Scientist: This site asks a binder to hydrogen-bond to an exposed strand, cover the hydrophobic side chains beside it, and accommodate charged residues around the rim. The target is a flagellar protein from unclassified Candidatus Margulisiibacteriota, possibly a single domain: MKEDAIISAAQRIAAERIGISGPKQKQAVPRGEFENSLRRTLQDADMGLEFSSHAIDRLQKRNLTVSAEQLSRLNNAVNKASDKGAKESLIMVDNLAMIVSITNRKVITAMDVAGMKENVITNIDSAVIS

The starting minibinder has 88 residues: SPPMSREEKLIRIEELAAKALKIMKRLGLTEMIQVDPDGRVVLVIDEEGRPKIGDEDVDLDEIIRGLEAVVSFSDEELEEAKRAKLNQ

Predicted structure:
Amino acid sequence: MKEDAIISAAQRIAAERIGISGPKQKQAVPRGEFENSLRRTLQDADMGLEFSSHAIDRLQKRNLTVSAEQLSRLNNAVNKASDKGAKESLIMVDNLAMIVSITNRKVITAMDVAGMKENVITNIDSAVIS
Amino acid sequence: SPPMSREEKLIRIEELAAKALKIMKRLGLTEMIQVDPDGRVVLVIDEEGRPKIGDEDVDLDEIIRGLEAVVSFSDEELEEAKRAKLNQ
């Protein structure tokens, strides 16, 4: 399952880049496939980083993905926080805000800007007035 | 609208960091870290609320956007995050 999900994702990306299938494939990924792909990426990179079930649920409910590149940046931030003796940190990568137990190397939950609909309304008001 | 000067951006970052510290204390966090697309740490806010900006060439607008996202979380989002943290 994990290997098949990762290979399938890579094939979809390759098809989109060369235009064979175009945008025919949806971005929505089944719940178990998302979780398996995330865990495999973490294992393949030997990061020692883990996501709680709650964090995975929050990412899926918001239709957020976490790329291998974003995971690498997150892992580097966790390593630097660990070197400084941090215990629990809020780590921002792109539009993702993650609460991370540095001591356990575990993402406890994830939040994003899209969950702040009132902020989007404020930005819209500013653009309309300006 | 006119772009902010470097000095105005630094003032804005200080203002936002003070608000972010309140969020961090509400969530029981000891540090906030922001990472740019190159994988570099561009901002650290310690448990005293002091913002430490990375190298001289960091994108201050990116730092401001990240802080604005943090300070804009609703009470509902923050309570869910706090509960998730306590249940770990």

Colleague: The structures are computed, and every effect on binding is a prediction from a model's assessment of the interface, with nothing measured. Binder residues 30 to 35 pair with the target strand from E88 to M92, while the binder's third helix reaches target H54, R58 and R62.

Scientist: What does the first step, A69->I + S72->T, do to the binder?

Colleague: It brings a large predicted loss. These second-helix residues only graze target V113 and M116 beforehand, and the variant cannot be placed reliably. Branched side chains may crowd this spot or strain the helix.

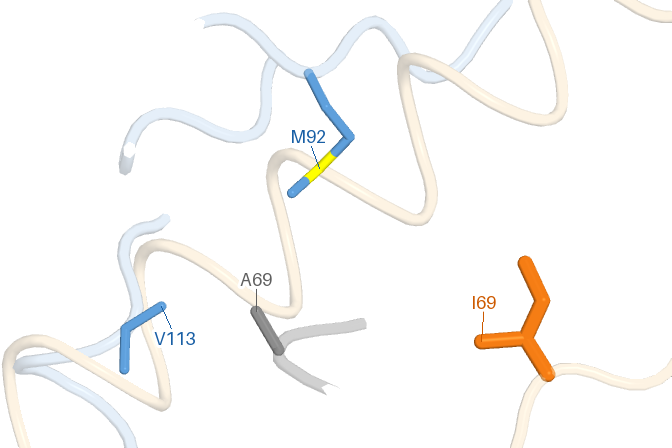
A69->I overlaid on the earlier pose near target M92 and V113, with the old side chain gray, the new orange and target residues blue. Here and below, any dashes link polar atoms that lie close in one sampled model; only those that persist from model to model count as bonds in the text.

Scientist: And E31->L + E80->W, again from the start?

Colleague: That is predicted to bind more weakly. On the strand, L31 keeps its backbone bond and adds packing against target A81, K84 and A86. On the third helix, W80 still touches target R58 but loses the salt bridge. Binder I33 and V35 also lose contact with target I91 and V93, which may outweigh the additions.

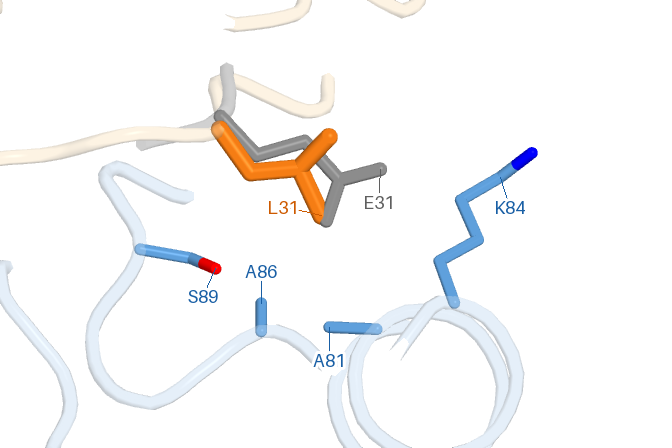
E31->L beside target A81, K84, A86 and S89.

Scientist: What about L29->Y + E31->D?

Colleague: It is computed to be strongly unfavorable, with no dependable bound arrangement. Loop residue L29 had rested against target E88, L90 and I99. Tyrosine may be too bulky there, and aspartate generally suits strands poorly.

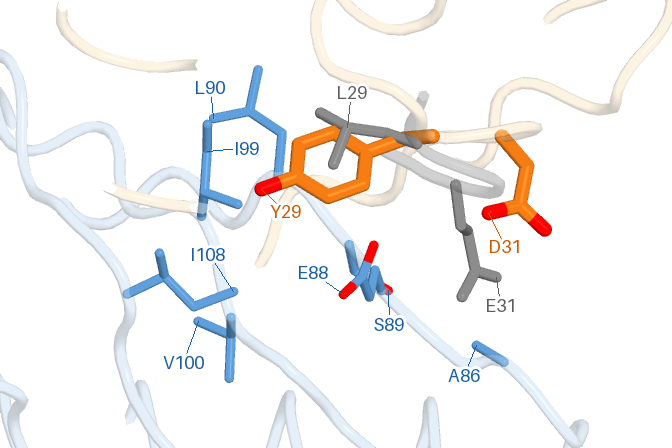
L29->Y + E31->D overlaid on the earlier pose near target A86, E88, L90 and I99.

Scientist: How does V35->L + E80->M fare?

Colleague: It is a poorer predicted binder. Strand residue 35 trades target V93 for A77, while M80 lies against target H54 and R58 without a salt bridge. Valine may fit the strand better, though the swaps aren't separated.

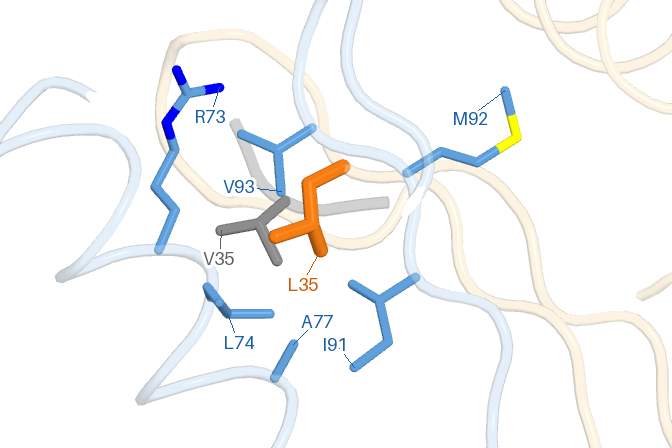
V35->L among target R73, A77, M92 and V93.

Scientist: Next is I33->D + G39->W.

Colleague: The predicted effect is strongly negative, and the binder's placement becomes uncertain. I33 had packed against target A81 and I91, where burying a charge is probably costly. Tryptophan might also distort the glycine's loop near target R73.

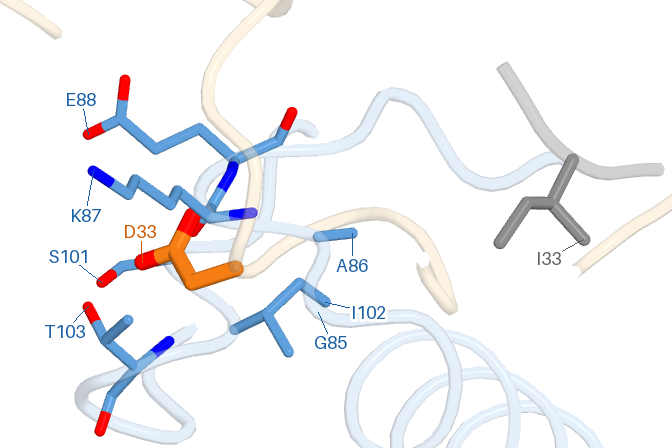
I33->D overlaid on the earlier pose, with target A86, K87, E88 and I102.

Scientist: And I33->Y + A84->G?

Colleague: That gives a predicted loss. Y33 retains the strand bonds and packing, adding target S89. Binder A84 had nestled against target H54 and T109, whereas glycine hardly reaches the surface. Losing that methyl group and loosening the helix could account for it.

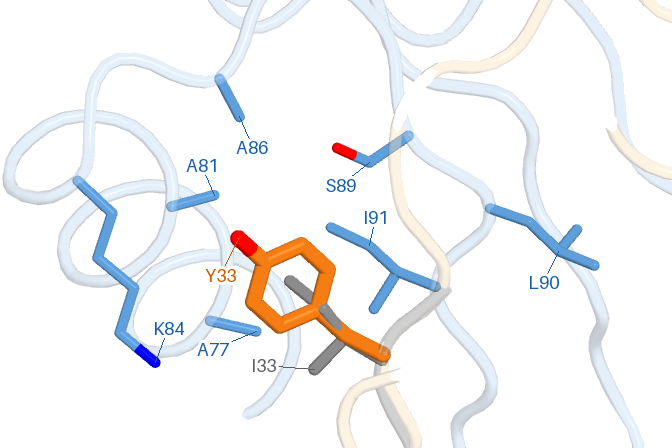
I33->Y beside target A81, S89 and I91.

Scientist: What happens with T30->D + S72->G?

Colleague: It is predicted to bind more tightly and becomes the parent for subsequent swaps. Loop residue D30 keeps threonine's bonds to the target E88 backbone, adds one to the backbone of target K87, and touches target A86. G72 gives up a faint contact with target M116. Better loop anchoring is plausible, but either swap could contribute.

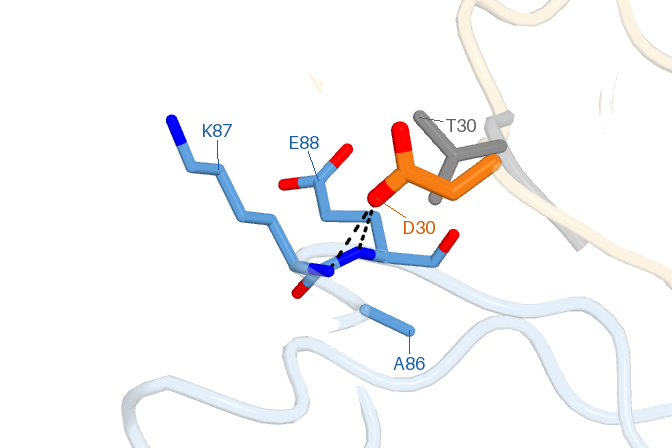
T30->D beside target A86, K87 and E88.

Scientist: From that parent, what does D36->W + G72->Y do?

Colleague: It is computed to be unfavorable. W36 simply preserves the loop's backbone bond to target R73. Y72 reaches target V120, but binder F73, A84 and K85 lose packing against target A97, T109 and I99, suggesting that the added bulk shifts the helices.

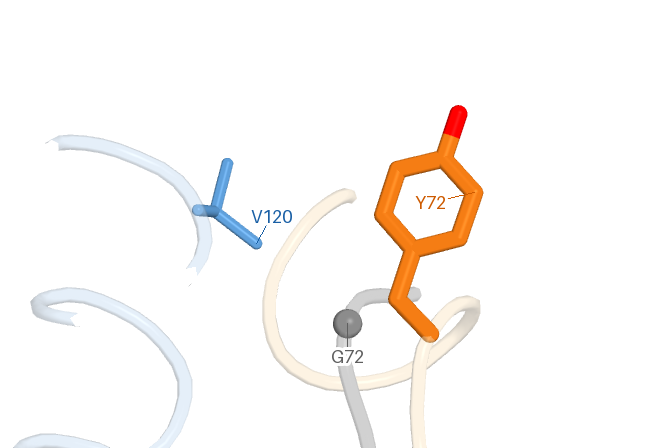
G72->Y beside target V120.

Scientist: And G28->H + P37->Q?

Colleague: Predicted binding is essentially unchanged, so the parent stays. Before and after, these loop positions merely brush the target, near its E88 and R73 respectively, so they probably contribute little.

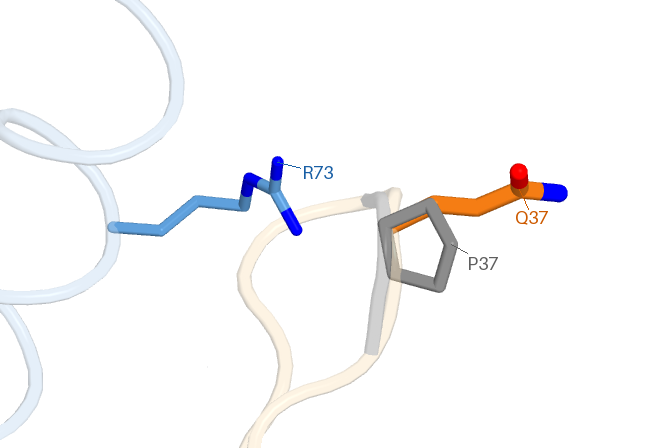
P37->Q near target R73, with the old binder overlaid on the new pose.

Scientist: What about E47->K + F73->L?

Colleague: That is a predicted gain, and both swaps enter the parent. Loop residue L73 keeps phenylalanine's contacts with target M111 and V113 but drops target A97. Position 47 has no lasting contact either way. Leucine may fit more comfortably, though the contacts don't explain the gain.

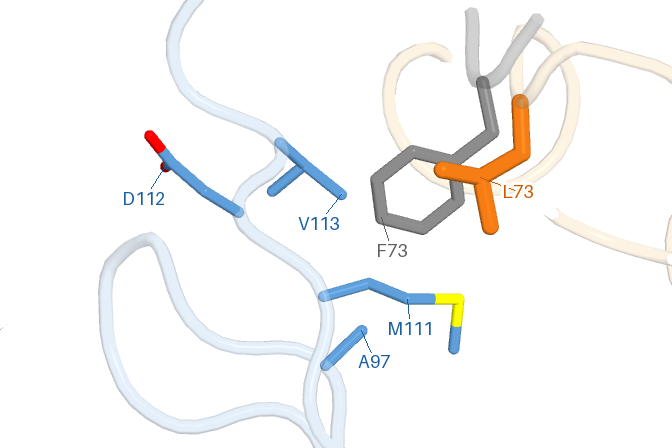
F73->L among target A97, M111, D112 and V113.

Scientist: How does G28->N + E80->I compare?

Colleague: The predicted effect is neutral, and neither is kept. N28 still only skims target E88. I80 leans on target R58 without the salt bridge, so that bridge looks dispensable, and its absence alone probably doesn't explain the results with tryptophan and methionine.

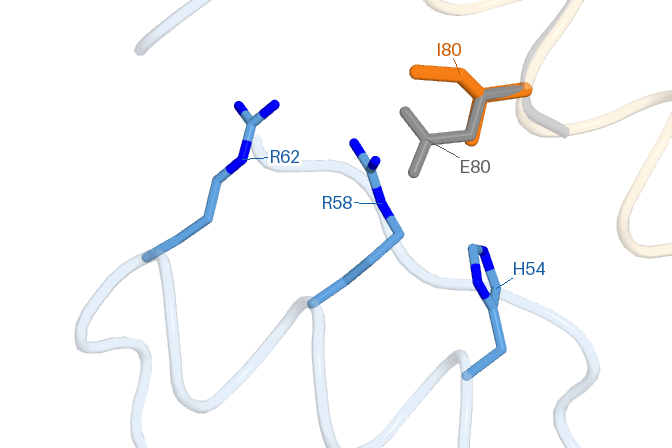
E80->I near target H54, R58 and R62.

Scientist: Then L29->R + E77->D?

Colleague: It is predicted to bind far more weakly, with no trustworthy placement. Arginine puts a long, charged chain where leucine met target E88 and L90. Aspartate shortens the third-helix side chain that paired with target R58 and R62. This step alone cannot apportion the damage.

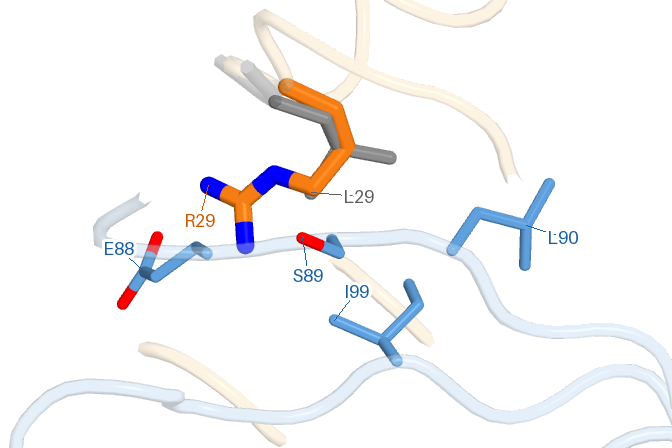
L29->R overlaid on the earlier pose near target E88, L90 and I99.

Scientist: What comes of L73->D + K85->R?

Colleague: The predicted effect is negative. R85 keeps the third helix's salt bridge to target E88, while D73 largely loses leucine's packing on target M111 and V113. A carboxylate probably suits that greasy patch poorly.

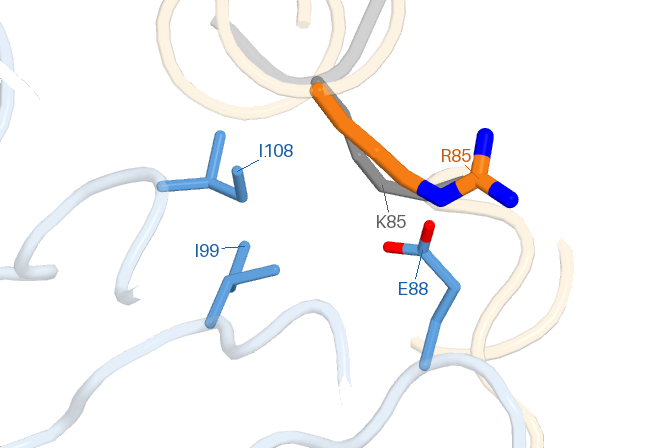
K85->R near target E88, I99 and I108.

Scientist: And D30->I + G72->I?

Colleague: That makes a much poorer predicted binder. I30 loses the hydrogen bonds to target K87 and E88, and binder M32 slips off target M92, although I72 gains packing on target M116. The loop probably needs its polar anchor, but bulk at 72 may hurt too.

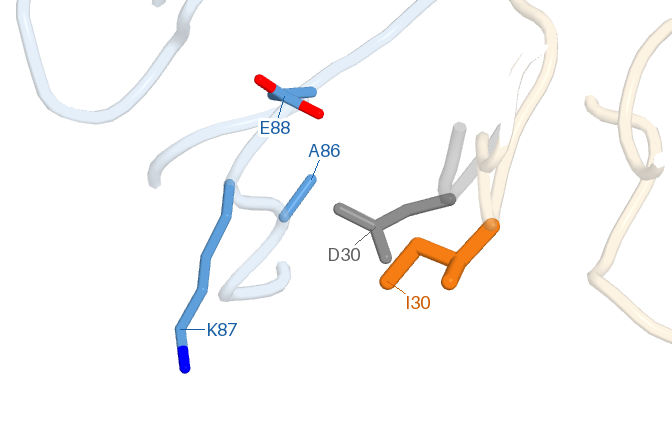
D30->I beside target A86, K87 and E88.

Scientist: What does L29->V + E31->K do?

Colleague: Predicted binding holds about level, leaving the parent in place. V29 keeps target E88 and trades target L90 for S89. K31 loses the salt bridge to target K84 but packs against it and retains the backbone bond to target L90. Charge at 31 seems secondary.

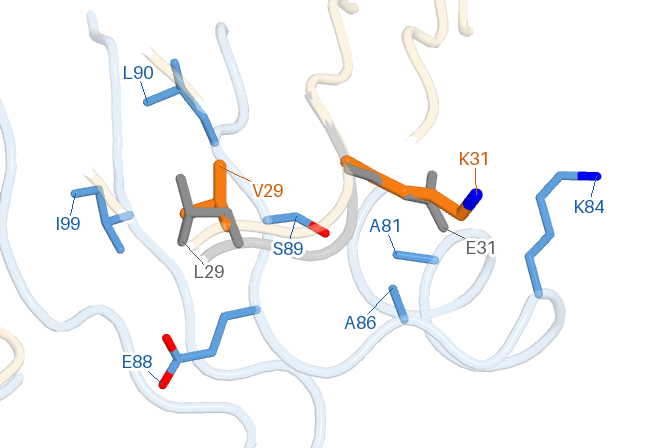
L29->V + E31->K near target K84, A86, E88, S89 and L90.

Scientist: And E31->L + E77->A?

Colleague: There is no clear predicted change, so the parent stands. L31 packs against target A81, K84 and A86 in place of its salt bridge, while A77 abandons the bridges to target R58 and R62. Unless the effects cancel, both are tolerated, which casts suspicion on E80->W and L29->R in the earlier pairs.

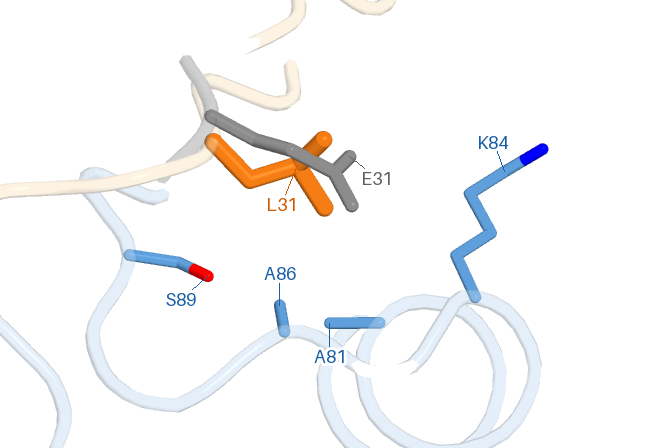
E31->L among target A81, K84, A86 and S89.

Scientist: Which design comes out best overall?

Colleague: The one carrying T30->D + E47->K + S72->G + F73->L is a better predicted binder than the start, with a confidently modelled interface: SPPMSREEKLIRIEELAAKALKIMKRLGLDEMIQVDPDGRVVLVIDKEGRPKIGDEDVDLDEIIRGLEAVVGLSDEELEEAKRAKLNQ

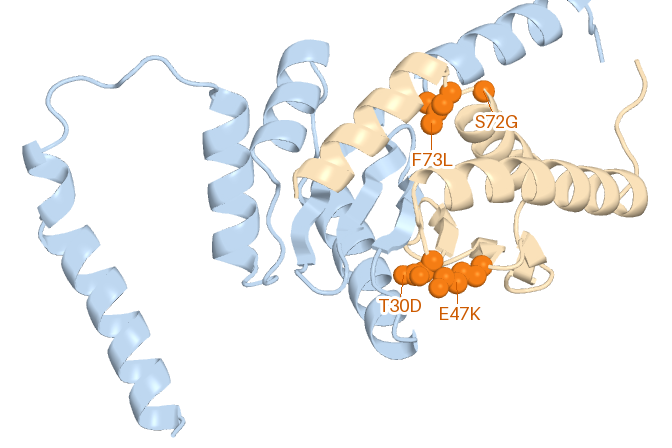
The final complex, with the target pale blue, the binder pale orange and side chains that differ from the start as orange spheres.

Scientist: So what does this target want from a binder?

Colleague: The predictions favor backbone pairing with target E88, L90 and M92, supported by hydrophobic binder residues M32, I33 and V35. Leading into that strand, they favor a modest aliphatic side chain at 29 and a small hydrogen-bonding one at 30, with aspartate in the best design. Binder V70 covers target L90 and M92, and L73 covers target M111 and V113, with small residues at 69 and 72. On the third helix, A84 fits against target H54 and T109, and K85 pairs with target E88. The salt bridges from binder 31, 77 and 80 appear negotiable.

The swaps to avoid are those accompanying large predicted losses, notably tyrosine or arginine at 29, isoleucine at 30, aspartate within the strand, and branching at 69 or 72. Charge at 73 also looks unfavorable. Because every step pairs its swaps, these preferences remain inferences.